# Fitting a minibinder to a TusA family sulfurtransferase

A lone cysteine sits in a loop beside an otherwise helical site on the target, a bacterial TusA family sulfurtransferase.

Target sequence: MKTLKMDIRGQVCPSSLLLVLREINRQHRDLIAGHLRMVILTDNRDATGTVPEAVRNMGVDAVVEKVGGYYRITTQQLKH

Starting minibinder, 73 residues: SIELDASEPRVVLTLYIELSRVFGGIPAFREYLEKFREYYEQGEYDKAKKLFDEIVEAYFEYRRERRRRRRRN

Here is the predicted structure of the unmutated complex.
């Protein structure tokens, strides 16, 4: 399994969401299959709600963790 | 079982909803949104996904042009 890191700290909506959606769009098959995990770093609290919501609507799960002064959103294969 | 593209329709619909939220009030992007919706309704999901990348690129160019115009004016 590969990990793709996206550091979007300093980005605000809508740029942060659009960048994430573009990458999910590009990587979608690998994310669904469990071959790729994305780790997204953001300091935007609103993104911790909007990003996981969109990712889950695209069939990929997401976990949010607060890490020091920022947030880490990790995708994972959606389990049934 | 049938080979599913079920995730493809959900992906494209999600992309459209988010594009509509971001760009619904921006006239310069109206044709992009209409074309994206048409691709979704026609089941042309690969074309819709490719158009999404194009729309994102257009957005960052749109922001750059607005900055240039304000700096000149």
């Amino acid at each position: 399994m590969k990990t793709l890191k996206m550091d979007i700290r300093g980005q605000v909506c809508p740029s942060s969401l659009l960048l994430v959606l573009r990458e999910i769009n590009r990587q979608h098959r690998d994310l669904i299959a469990g071959h790729l995990r994305m780790v997204i770093l953001t300091d935007n609290r609103d993104a911790t709600g909007t990003v996981p919501e969109a990712v889950r609507n695209m069939g990929v799960d997401a976990v949010v963790e607060k890490v020091g002064g920022y947030y880490r959103i990790t995708t994972q294969q959606l389990k049934h | 079982s049938i080979e599913l593209d079920a995730s493809e329709p959900r992906v494209v619909l999600t992309l459209y909803i988010e594009l509509s939220r971001v760009f619904g009030g921006i006239p310069a992007f109206r044709e992009y949104l209409e074309k994206f919706r048409e691709y979704y309704e026609q089941g042309e999901y690969d074309k819709a996904k490719k158009l999404f990348d194009e729309i994102v690129e257009a957005y960052f160019e749109y922001r750059r042009e607005r900055r240039r115009r304000r700096r000149r004016n």

All structures and effects described here come from computation, and none has been measured in the laboratory. The binder meets the site with helices 1 and 3. Each round makes substitutions in the working design, the best binder so far, and is judged against it.

## S7H + V11N + V22Y

What do these polar and aromatic substitutions in helix 1 do? The variant scores below the starting design, which is kept. His7 moves against target His28, Asn11 adds a hydrogen bond to it, and Tyr22 extends from target Pro14 to Cys13 and Leu17. However, binder Thr14 loses its hydrogen bond to the target's Asn57 backbone. Extra contacts need not improve a design.

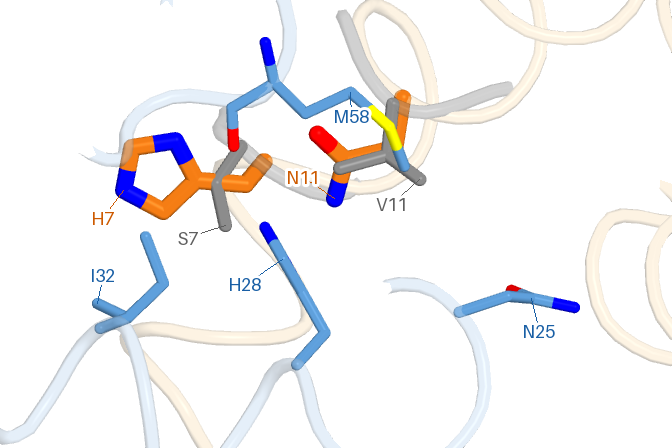
V11N and S7H near target Asn25, His28, Ile32 and Met58, with old side chains gray, new ones orange and target residues blue. Each close-up shows one of several predicted models, with close polar atoms joined by dashes; the text follows the consensus of the predictions, so the two can differ.

## R10T + T14F + L15Q + K49A

How does this set fare? It comes out far behind in the prediction and is dropped. Originally, Arg10 and Thr14 hydrogen-bond to target backbone around Asn57, Leu15 rests against target Asn25 and Met58, and Lys49 holds target Asn25. The variant cannot be placed reliably, so the cause remains unresolved.

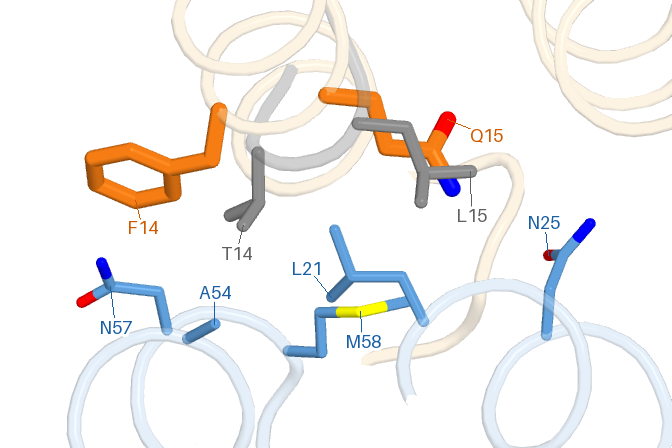
T14F and L15Q with target Leu21, Asn25, Ala54, Asn57 and Met58.

## V56S

What happens with serine at this helix 3 position? The predicted effect is strongly negative, so valine stays. Val56 nestles against target Leu18 and Arg22, whereas Ser56 only grazes the leucine. Despite some contacts gained elsewhere, a small polar group seems a poor cover for this hydrophobic patch.

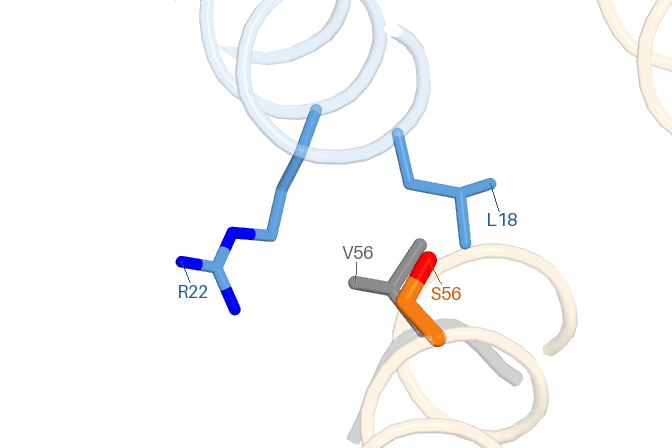
V56S beside target Leu18 and Arg22.

## V11T

Does threonine differ from valine here on helix 1? The prediction is essentially unchanged, and Val11 is kept. Both similarly shaped side chains lie against target His28 and Met58. Binder Thr14 again loses its backbone hydrogen bond while gaining contact with target Ala54, so that loss alone may not explain the first round.

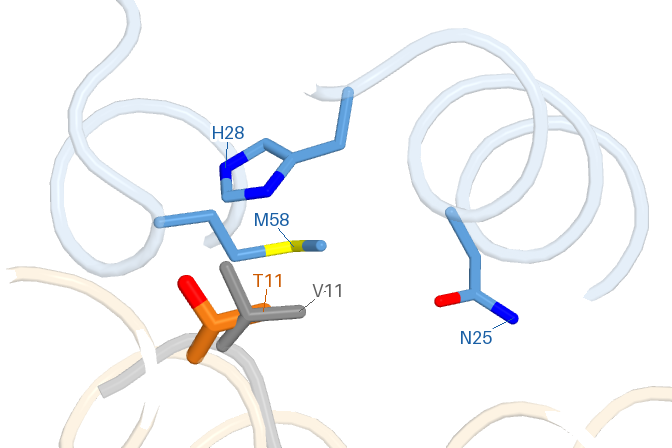
V11T near target Asn25, His28 and Met58.

## E18Y

What does tyrosine do in place of this helix 1 glutamate? It is computed to be favorable and enters the working design. Glu18 lies against target Leu21 alone. Tyr18 spreads over target Leu17, Leu21 and Ala54, and hydrogen-bonds to Glu53 and the Ala54 backbone. A ring with a polar tip appears to suit this hydrophobic patch and its polar rim.

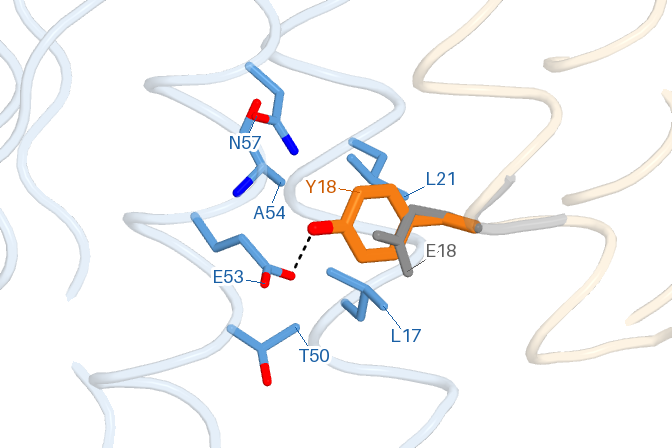
E18Y among target Leu17, Leu21, Thr50, Glu53, Ala54 and Asn57.

## L15F + R21Y + V56A

How do two new rings and an alanine compare? They score far below the working design and are discarded, with no dependable placement on the target. The substitutions replace Leu15 against target Leu21, Asn25 and Met58, remove Arg21's salt bridge to target Glu53, and shorten Val56. Any of these could contribute.

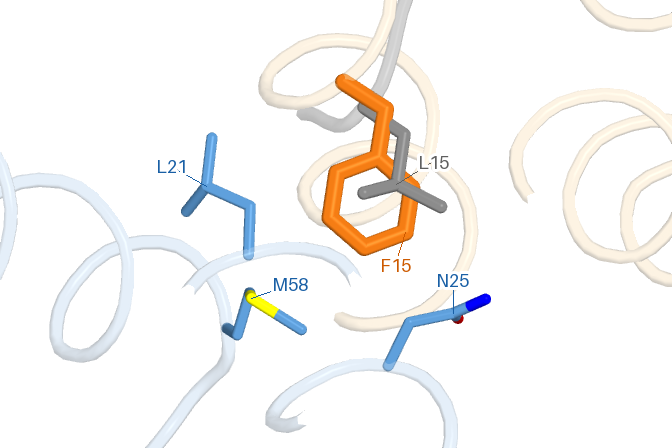
L15F with target Leu21, Asn25 and Met58.

## L15R + R21A + V22I + F60L

What follows from this combination? It is computed to be highly unfavorable and is set aside. Besides altering Leu15 and Arg21, it replaces Val22 against target Pro14 and Phe60 against target Ser15 and Leu19. The binding arrangement is uncertain, although a charge at position 15 could be costly in such nonpolar surroundings.

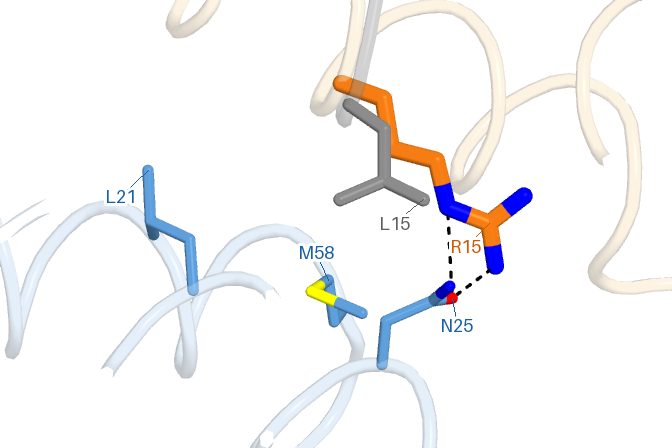
L15R with target Leu21, Asn25 and Met58.

## R10V + L15R + F52M + D53L

What if Arg15 has these partners? The variant again comes out far behind in the prediction and is not kept. Arg10 only brushes target Asn57 beforehand, but Phe52 covers target Leu21 and Arg22, and Asp53 forms a salt bridge with target Arg26. With no trustworthy model of the complex, the loss cannot be apportioned.

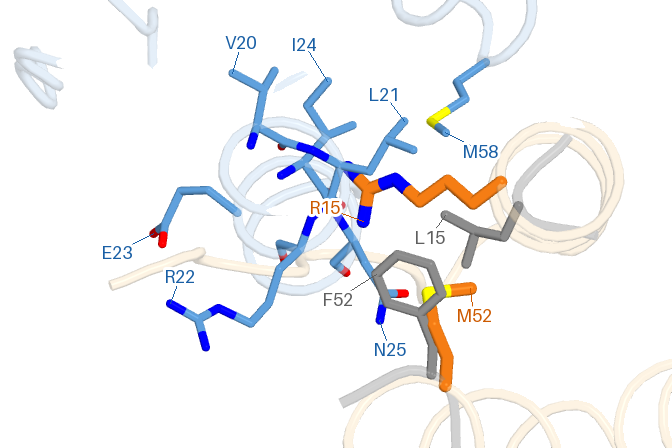
L15R and F52M, laid onto the earlier design's pose, near target residues Val20 through Asn25 and Met58.

## L15W

What does tryptophan alone do at position 15? Its predicted effect is strongly negative, and leucine remains. This substitution is enough to leave the binder without a reliable placement. The space among target Leu21, Asn25 and Met58 probably needs a moderately sized nonpolar side chain, which would also fit the glutamine, phenylalanine and arginine results.

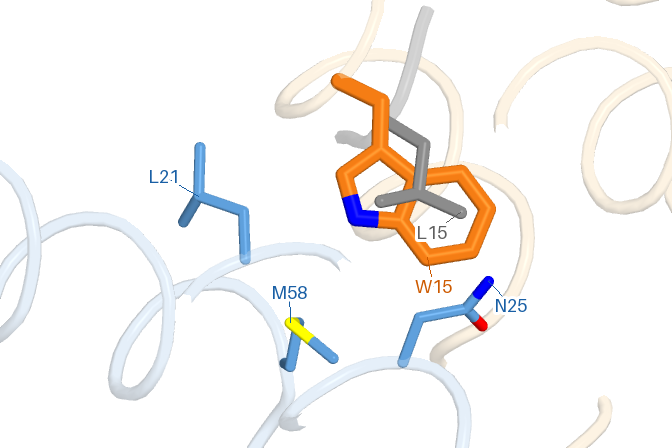
L15W with target Leu21, Asn25 and Met58.

## L4E + V22L + K49R

How does this trio compare? It scores above the working design and replaces it. Leu22 keeps valine's contact with target Pro14 and also reaches Leu18. On helix 3, Arg49 retains lysine's backbone hydrogen bond to target Asn25 and adds bonds to that residue's side chain and backbone. Either could help, while loop position 4 has no lasting target contact before or after.

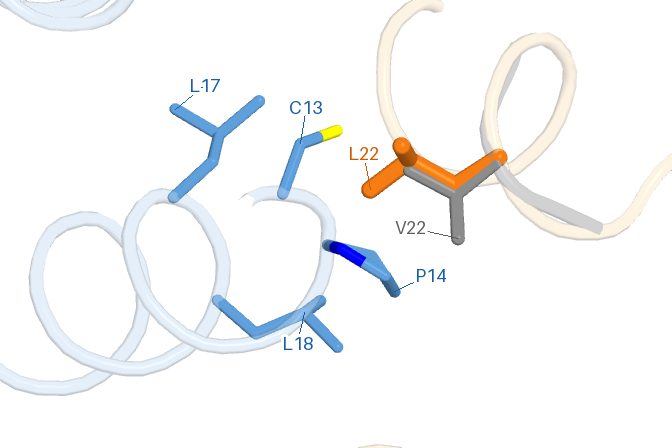
V22L near target Cys13, Pro14, Leu17 and Leu18.

## D5E + T14A + Y18F + F60L

What comes of a loop substitution and three smaller side chains? The set is computed to be highly unfavorable and is dropped. Ala14 loses threonine's contact with target Met58 and its hydrogen bond to the Asn57 backbone. Phe18 cannot hydrogen-bond to target Glu53, and Leu60 merely skims target Ser15 and Leu19. Position 5 stays unengaged, so the cost probably lies among the others.

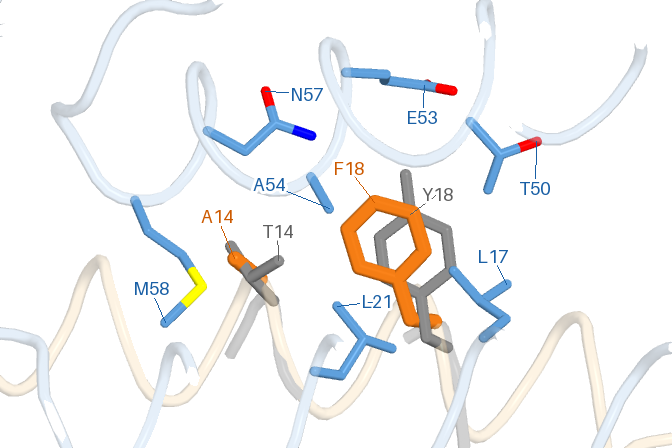
Y18F and T14A among target Leu17, Leu21, Thr50, Glu53, Ala54, Asn57 and Met58.

## I2P + V11R + F23L + R63E

What is the net effect here? The variant comes out ahead in the prediction and becomes the working design. Arg11 keeps valine's contacts with target His28 and Met58 and adds a hydrogen bond to His28, while binder Tyr18 now bonds to target Asn57. Leu23 largely withdraws from target Leu18, Glu63 gives up arginine's bond to target Ser15, and loop position 2 remains unengaged. Arg11 may help, but Asn11 also bonded to His28 without an overall gain.

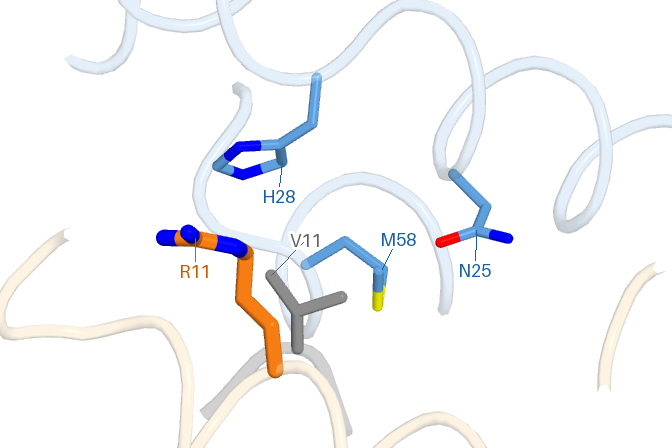
V11R near target Asn25, His28 and Met58.

## Y18F

What happens when only the hydroxyl is removed? The variant scores far below the working design, so tyrosine stays. Phe18 still covers target Leu17, Leu21 and Ala54 but cannot hydrogen-bond to Asn57. Binder Arg49 also loses its bonds to target Asn25, suggesting that the hydroxyl helps position the wider interface.

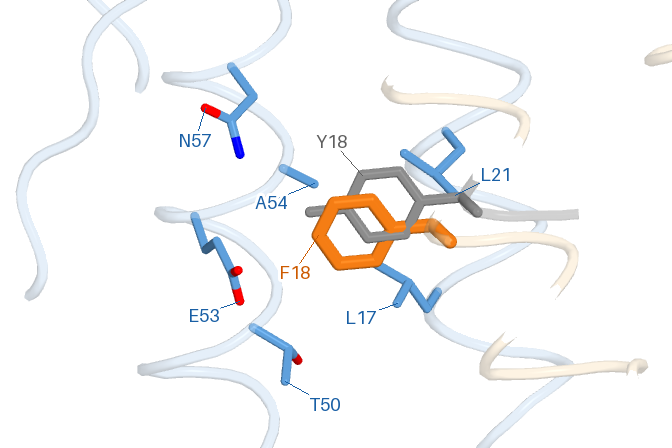
Y18F among target Leu17, Leu21, Thr50, Glu53, Ala54 and Asn57.

## K35R

Does this helix 2 substitution matter? The predicted effect is neutral, and Lys35 is retained. Neither side chain makes steady contact with the target.

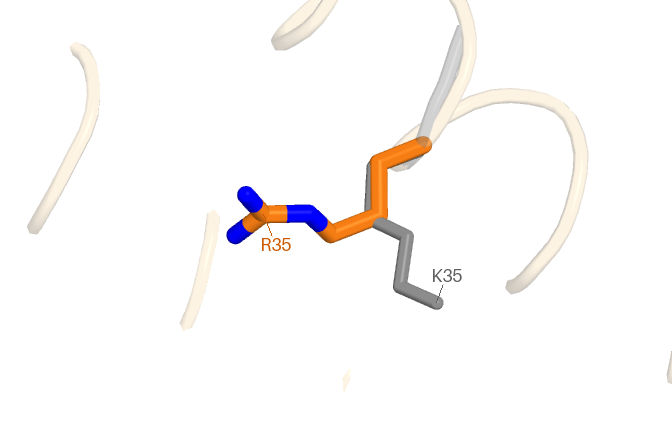
K35R, with no target residue close enough to draw.

## L22M + R49M + F60M

How do three methionines fare? They come out behind in the prediction and are not adopted. Met22 matches leucine's contacts with target Pro14, Leu17 and Leu18, and Met60 adds target Leu18 to phenylalanine's partners. Met49 still touches target Asn25 but loses the hydrogen bonds, as binder Tyr18 does with target Asn57. These polar losses may outweigh the preserved packing.

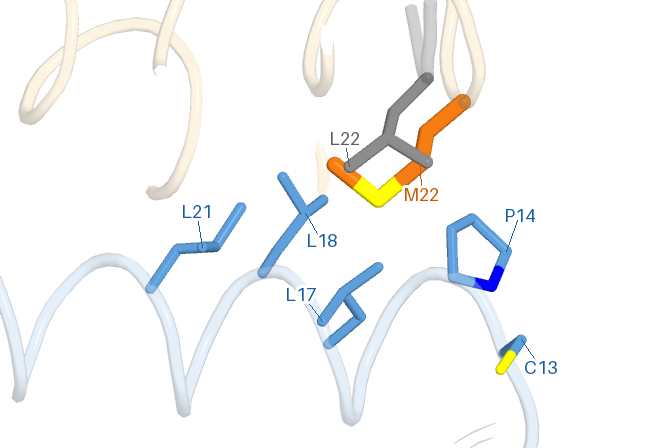
L22M near target Cys13, Pro14, Leu17, Leu18 and Leu21.

## K47R

What about this exchange on helix 3? It scores about level with the working design, which keeps Lys47. The charge is conserved, and neither residue consistently reaches the target.

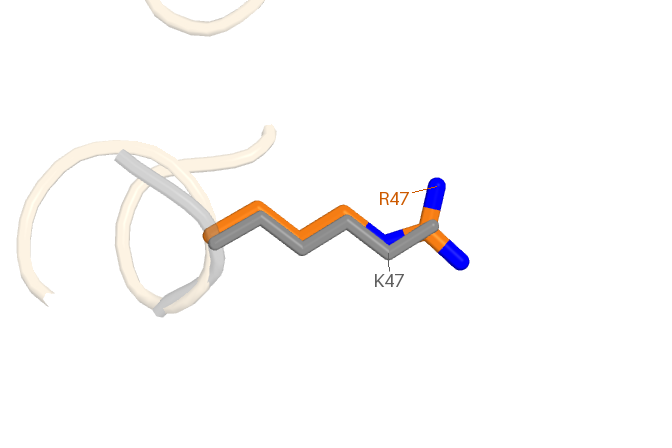
K47R, with no target residue close enough to draw.

## The final design

The best design carries I2P + L4E + V11R + E18Y + V22L + F23L + K49R + R63E. It scores far above the start, with a confidently predicted interface.

Final sequence: SPEEDASEPRRVLTLYIYLSRLLGGIPAFREYLEKFREYYEQGEYDKARKLFDEIVEAYFEYERERRRRRRRN

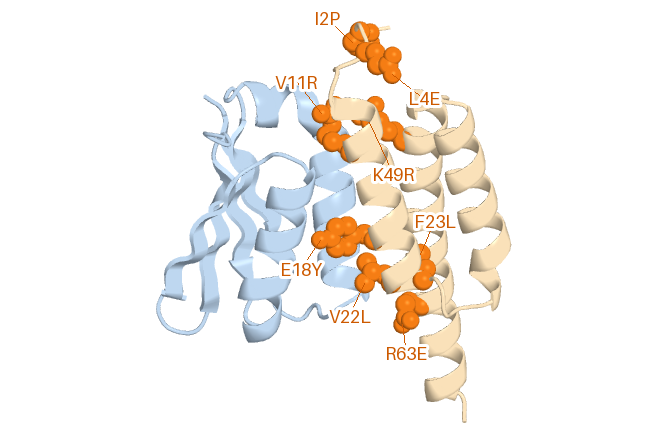
The final complex, with the target pale blue, the binder pale orange and side chains that differ from the start as orange spheres.

## What this target wants from a binder

The predictions favor hydrophobic cover for the target's Pro14, Leu17, Leu18, Leu19, Leu21 and Met58, supplied by binder Leu15, Tyr18, Leu22, Phe52, Val56, Tyr59 and Phe60. Single substitutions give the clearest guidance: a ring with a hydroxyl at 18, leucine at 15 and a nonpolar side chain at 56.

Around this core, the favored design pairs binder Arg11 with target His28, Thr14 with target Asn57 and Met58, and Arg49 with target Asn25. Binder Asp53 and Glu57 form salt bridges with target Arg26 and Arg22, respectively. None of these pairings is tested in isolation.

The predictions argue against tryptophan at 15, serine at 56 and loss of the Tyr18 hydroxyl. Less directly, they discourage polar or other aromatic residues at 15 and replacement of Phe60, since those substitutions appear only in combinations.